# Designing a minibinder for ribonuclease VapC

The target is ribonuclease VapC from Pseudomonadota.

Target sequence: MPPDVLVDTGPLVALFNRDDPHHTRVSAWLAAQPGPLHTVEPVLAECAFFLPARLRGNLADLAARGVLQVHAPDRAGHARLAQLFHKYRDQDPDWADLALVWLAEQTGIRRIATLDVTDFSVYRIHGRSRFQLELLR

Starting minibinder: VDLNRNPEGLNPEEREELIEEYQEVAKEKSEELQPVYEELASQMRKAKDDSSFVKYAMIMMILLNL

This is the structural model for those sequences.
């Protein structure tokens, strides 16, 4: 059963940047993933910041062709984000981080590809469940 | 992105032609990534639906810098 996975900024940057120290490991991991890849618009924006214009086009193509399933909160989703920012204020979380927590809550997907082990070890889905961190090691 | 390499909607012969072309390009690329190219080609051949094929093909195009 190929499980769905959430994708954070770090792995996307590593995929596009040959000189990233994680490039080979992330590329190999993605090649082995049979399931759908999910993310949120703030992750794309963060990734694009690090890419030249040509590669931003390639990133947009991943979304356009459904390789990345890109989600956005509705009004209730933004109310949930407000609660999450209040709860985790001491962690100084990025918008993209808590948008991924919201997405995990909406989809039930707990697997996440992230290079930010410290922060995602702290966050909880529905206040209870841990993220299953991929790309460890 | 090479627009002549659209991976969507390909029949089996077209899929195999694309895979073989990617593998030919891969021969000139990093030795470190050769196992990754081989895994992607294998996944593209195994893909049972268009969306899976497109996913692996797009990842391979990015890694091959096409």
């Amino acid at each position: 059963m190929p499980p769905d996975v959430l994708v954070d900024t770090g792995p996307l940057v590593a995929l596009f940047n040959r000189d990233d120290p994680h490039h080979t490991r992330v590329s190999a991991w993605l090649a082995a993933q049979p399931g759908p890849l999910h993310t949120v618009e703030p992750v794309l924006a963060e990734c694009a910041f690090f890419l030249p214009a040509r590669l931003r086009g390639n990133l947009a193509d991943l979304a356009a062709r459904g390789v990345l399933q890109v989600h956005a909160p509705d009004r209730a989703g933004h109310a949930r984000l407000a609660q999450l920012f209040h709860k985790y204020r001491d962690q100084d979380p990025d918008w993209a981080d808590l948008a991924l927590v919201w997405l995990a809550e909406q989809t039930g997907i707990r697997r996440i590809a992230t290079l930010d082990v410290t922060d995602f070890s702290v966050y909880r889905i529905h206040g209870r469940s841990r993220f299953q961190l991929e790309l460890l090691r | 992105v090479d627009l002549n390499r659209n991976p969507e909607g390909l029949n089996p012969e077209e899929r195999e032609e694309l895979i073989e072309e990617y593998q030919e390009v891969a021969k000139e690329k990093s030795e470190e990534l050769q196992p990754v190219y081989e895994e992607l080609a294998s996944q593209m051949r195994k893909a049972k639906d268009d969306s899976s094929f497109v996913k692996y093909a797009m990842i391979m195009m990015i890694l091959l810098n096409l």

All structures and outcomes here are computational predictions, with no experiments behind them.

## E28T

Problem: What does E28T do in the binder's first helix?

Solution: Predicted affinity is higher, and the substitution is kept. Neither side chain steadily touches the target, so any effect is probably indirect. Elsewhere, binder L66 gains contacts with target F16, R18 and L55, while binder N65 loses its hydrogen bond to target R54.

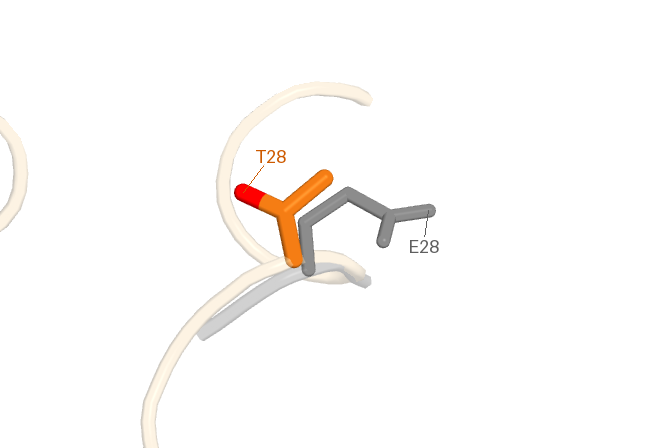
E28T, with no target residue close enough to draw; close-ups show old side chains in gray, new ones in orange and target residues in blue. In every panel, a dashed line is a polar contact in that particular model; the text goes by what most predictions agree on, which may be fewer bonds.

## L3F and E39M

Problem: How do L3F, near the N-terminus, and E39M, in helix 2, fare together?

Solution: The modelled interface improves, and both carry forward. Position 3 makes no steady contact either way. Binder E39 rested against target A31, whereas M39 covers A32 too, plausibly a better nonpolar match. Binder Q43 also gains a hydrogen bond to that A31 backbone. Neither substitution can be credited alone.

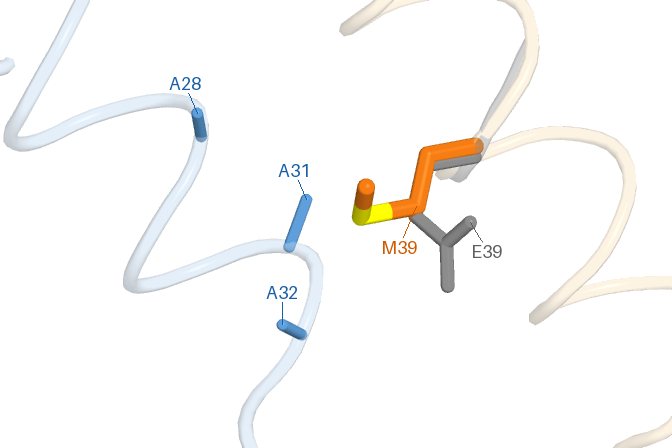
E39M beside target A28, A31 and A32.

## E32A and L66I

Problem: What follows from E32A with L66I at the C-terminus?

Solution: This variant is expected to be a weaker binder. Alanine gives up the hydrogen bond and most of the packing that binder E32 made with target T24. I66 keeps leucine's contacts, but binder K55 loses touch with target L37.

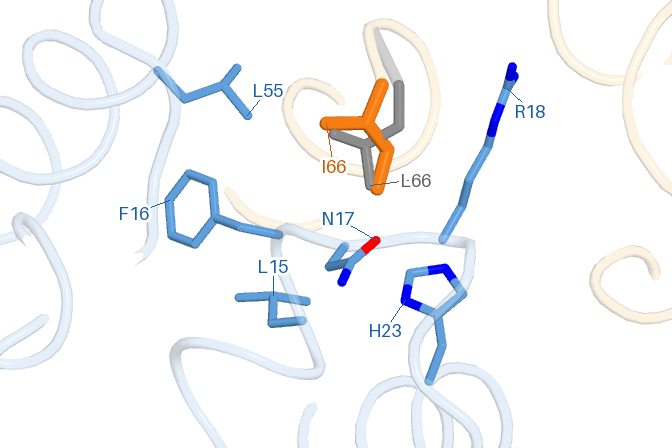
L66I near target F16, R18 and L55.

## P7V

Problem: Does P7V matter in the N-terminal loop?

Solution: Predicted affinity is essentially unchanged, so proline stays. Both residues only graze target R65, and binder N6 loses its hydrogen bond to that arginine at no evident cost.

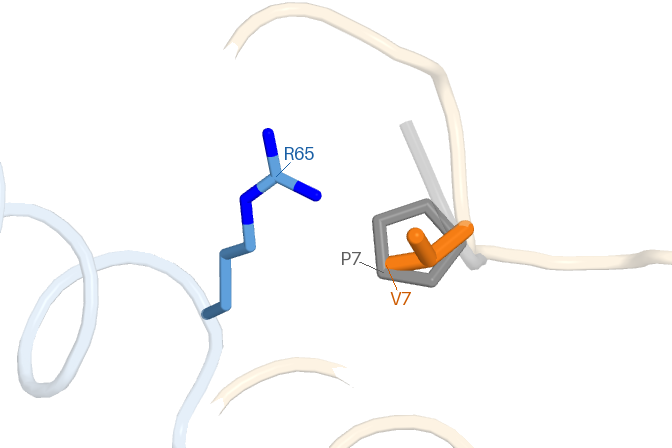
P7V beside target R65.

## Q43V and I62M

Problem: What happens with Q43V in helix 2 and I62M in helix 3?

Solution: The modelled interface deteriorates sharply. Valine's side chain cannot replace the hydrogen bond from binder Q43 to the backbone of target A31. Methionine keeps contact with target F16 but trades target L62 for L15, which binder L63 stops touching. Either change could be responsible.

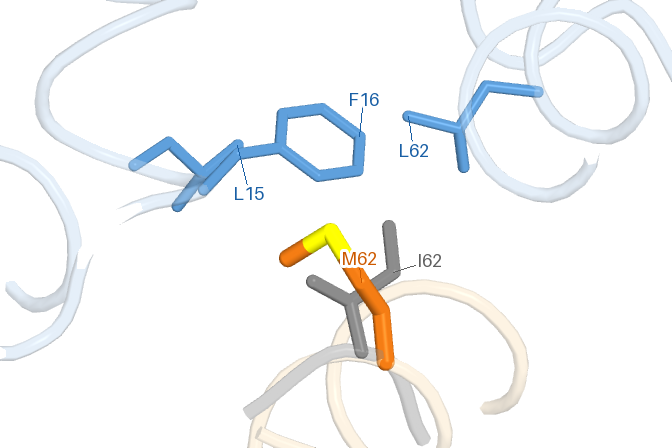
I62M among target L15, F16 and L62.

## E32A and I62K

Problem: How does E32A fare alongside I62K?

Solution: Predicted affinity is far lower, and no reliable binding pose emerges. Binder I62 sat against target F16 and L62, where a charged lysine would be poorly solvated. That seems the likelier cause, although E32A also removes the group that bonded to target T24.

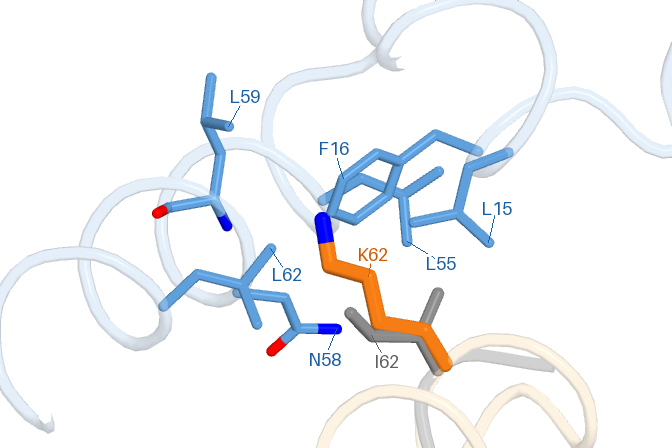
I62K overlaid on the earlier design's pose, near target L15, F16 and L62.

## E32A and M39T

Problem: What about E32A with M39T?

Solution: The modelled interface holds about level, and the best design so far stands. Binder A32 only brushes target T24, and T39 reaches A31 but not A32 on the target. The T24 hydrogen bond thus looks dispensable, hinting that the partner substitutions mattered more in the earlier E32A variants.

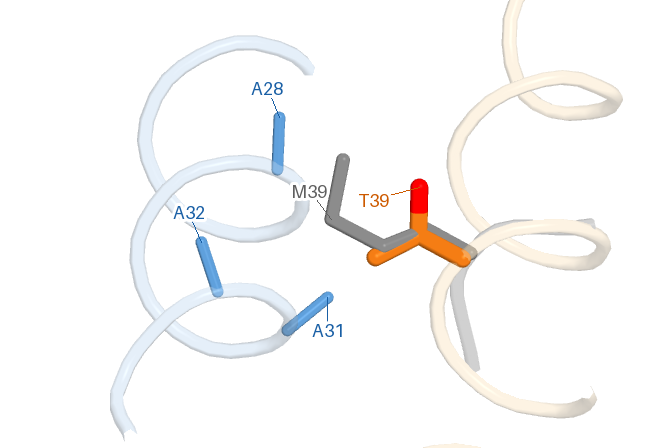
M39T facing target A28, A31 and A32.

## Y56W and L63V

Problem: What do Y56W and L63V do to helix 3?

Solution: A much weaker binder is expected, and its placement is uncertain. Binder Y56 hydrogen-bonded to the backbone of target Q33, while L63 nestled against target L15 and S27. Tryptophan lacks the hydroxyl, and valine is shorter and less suited to helices, so both are suspects.

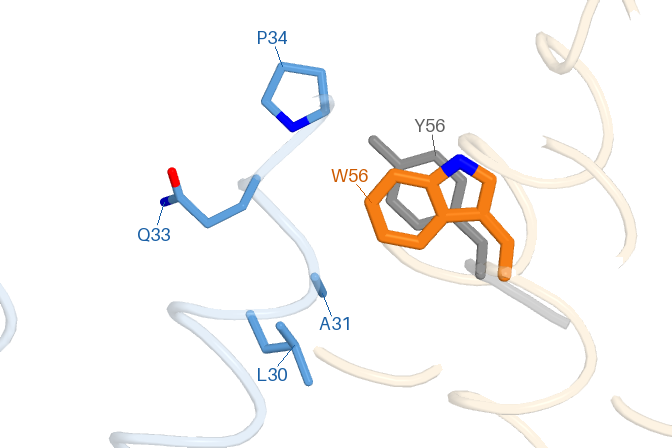
Y56W near target L30, A31, Q33 and P34.

## L40K and L63K

Problem: What is the effect of two lysines, L40K and L63K?

Solution: Predicted affinity is much lower, with no dependable pose. Binder L40 covered target A31, and L63 met target L15 and S27. Burying positive charges against these uncharged residues is probably costly.

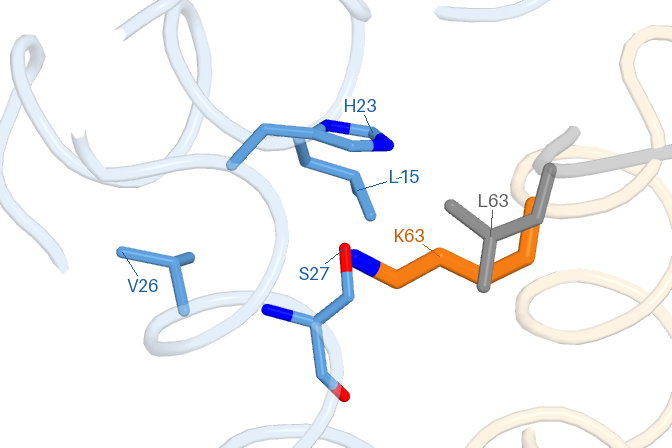
L63K overlaid on the earlier design's pose, near target L15, H23 and S27.

## V54A

Problem: How does V54A in helix 3 affect the design?

Solution: The modelled interface deteriorates. Binder V54 leaned on target R65, whereas alanine only skims target V67, and neighboring binder K55 loses its contact with target L37. A lone methyl group may be too small here.

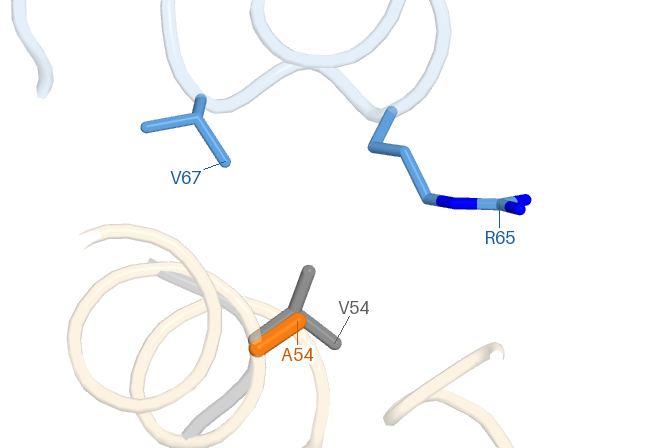
V54A near target R65 and V67.

## V54T and L66V

Problem: What comes of combining V54T with L66V?

Solution: This variant is expected to be a stronger binder and becomes the best design so far. Binder T54 only lightly touches target R65 and V67. V66 keeps the packing on target F16 and the backbone hydrogen bond to R18, but leaves target L55.

Binder F3 now packs against that leucine, and the F3 and N4 backbones hydrogen-bond to target N58 and R65, respectively. These gains may outweigh the loss of the binder N6 hydrogen bond to R65 and the L33 contact with target H23. The shorter valine might make room for F3, though the pairing leaves this unproven.

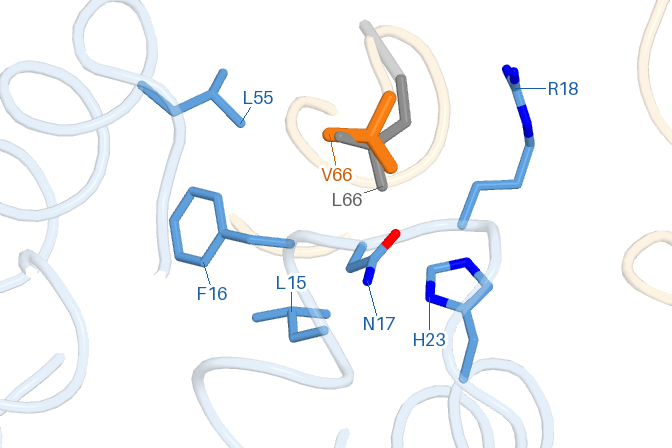
L66V near target F16, R18 and L55.

## N6D

Problem: What does the negative charge of N6D do?

Solution: Predicted affinity is lower. Binder N6 rested against target R65, and now both D6 and E8 form salt bridges with it. However, binder F3 and N4 lose their new contacts, which appear to be worth more than the charge pairs.

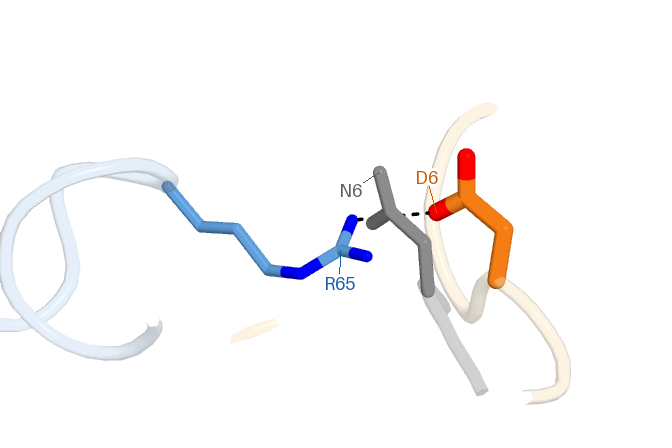
N6D beside target R65.

## L40V and L63D

Problem: How does the design respond to L40V with L63D?

Solution: The modelled interface deteriorates markedly. Binder V40 hardly reaches target A31. D63 hydrogen-bonds to target S27 but gives up leucine's packing on L15, probably a poor exchange beside a hydrophobic patch. The binder's F3 and N4 contacts also disappear.

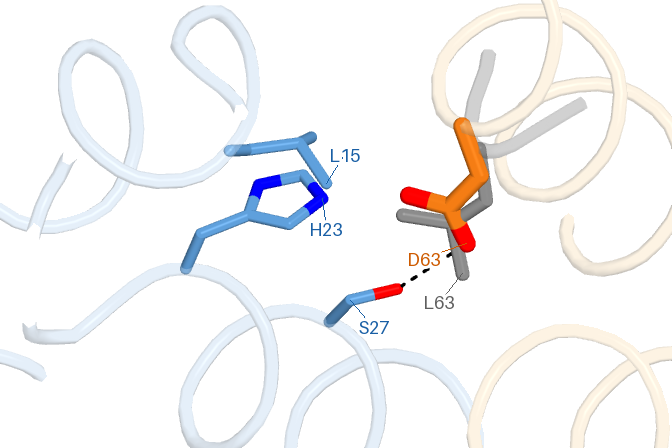
L63D near target L15, H23 and S27.

## I59F

Problem: What does an aromatic ring, I59F, do in helix 3?

Solution: The result is expected to be a far weaker binder. Binder I59 touched target L30, and phenylalanine adds target L15, A31, L37 and V67. Yet binder F3 and N4 lose their hold, so the bulky ring may disturb the wider fit.

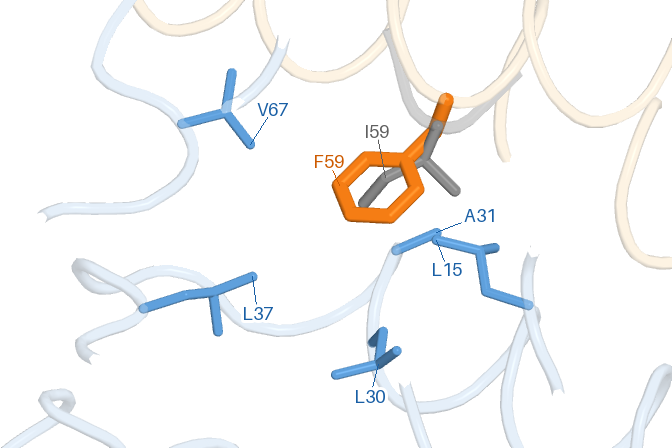
I59F among target L15, L30, A31, L37 and V67.

## N6Q and M39Q

Problem: How do two glutamines, N6Q and M39Q, fare?

Solution: Predicted affinity is lower. Binder Q6 scarcely meets target R65, and Q39 keeps target A31 but loses A32. The binder's F3 and N4 contacts vanish again. Since M39T lost the same alanine contact in a neutral variant, the loop change may matter more.

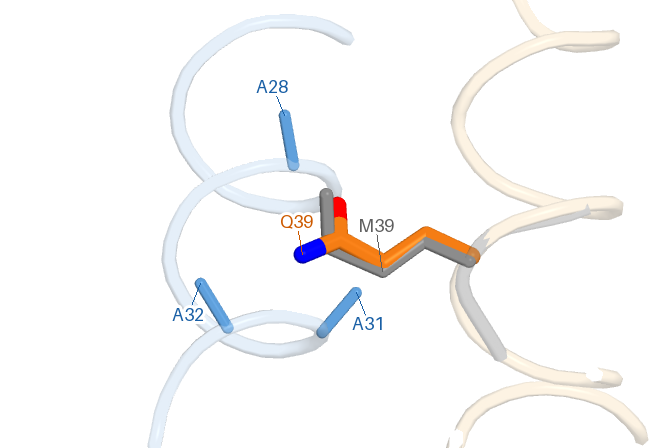
M39Q facing target A28, A31 and A32.

## Y56M

Problem: What does Y56M do on its own?

Solution: The modelled interface deteriorates. Methionine packs against target A31 but cannot reproduce tyrosine's hydrogen bond to the backbone of target Q33, suggesting that this polar link is worth keeping.

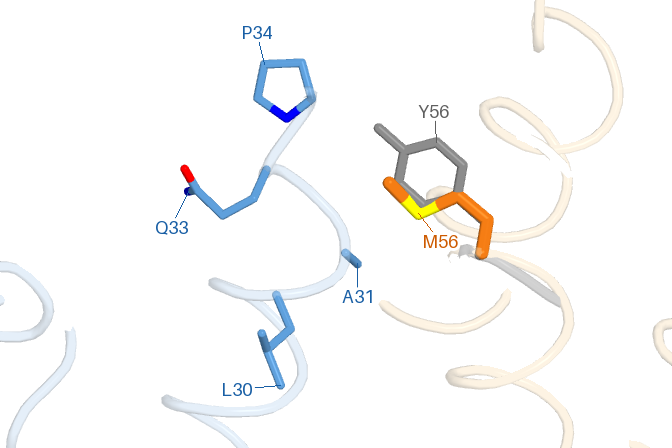
Y56M near target L30, A31, Q33 and P34.

## What this target wants

The best design overall carries L3F, E28T, E39M, V54T and L66V. Its predicted affinity is far higher than at the start, and its interface is modelled with confidence.

Final sequence: VDFNRNPEGLNPEEREELIEEYQEVAKTKSEELQPVYEMLASQMRKAKDDSSFTKYAMIMMILLNV

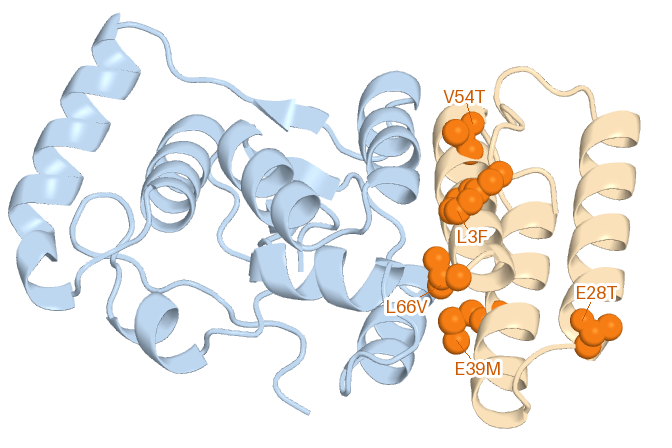
The final complex, with the target in pale blue, the binder in pale orange and side chains that differ from the start as orange spheres.

The predictions favor a snug, nonpolar face on helix 3. Binder M58, I59, I62 and L63 cover target L15, F16, L30, L62 and V67, with V66 joining at F16. Along helix 2, binder V36, M39 and L40 suit the small target residues S27, A28, A31 and A32.

They also favor side chains that hydrogen-bond to the target backbone: binder Q43 to A31, K55 to Q33, P34 and G35, and Y56 to Q33. At the N-terminus, the preferred arrangement has binder F3 against target L55 and N58, with the loop backbone bonded to target R65.

Binder positions 7 and 32 look more tolerant. The predictions argue against charge at 40, 62 or 63, an aromatic ring at 59, alanine at 54, and salt bridges gained at the expense of the N-terminal contacts.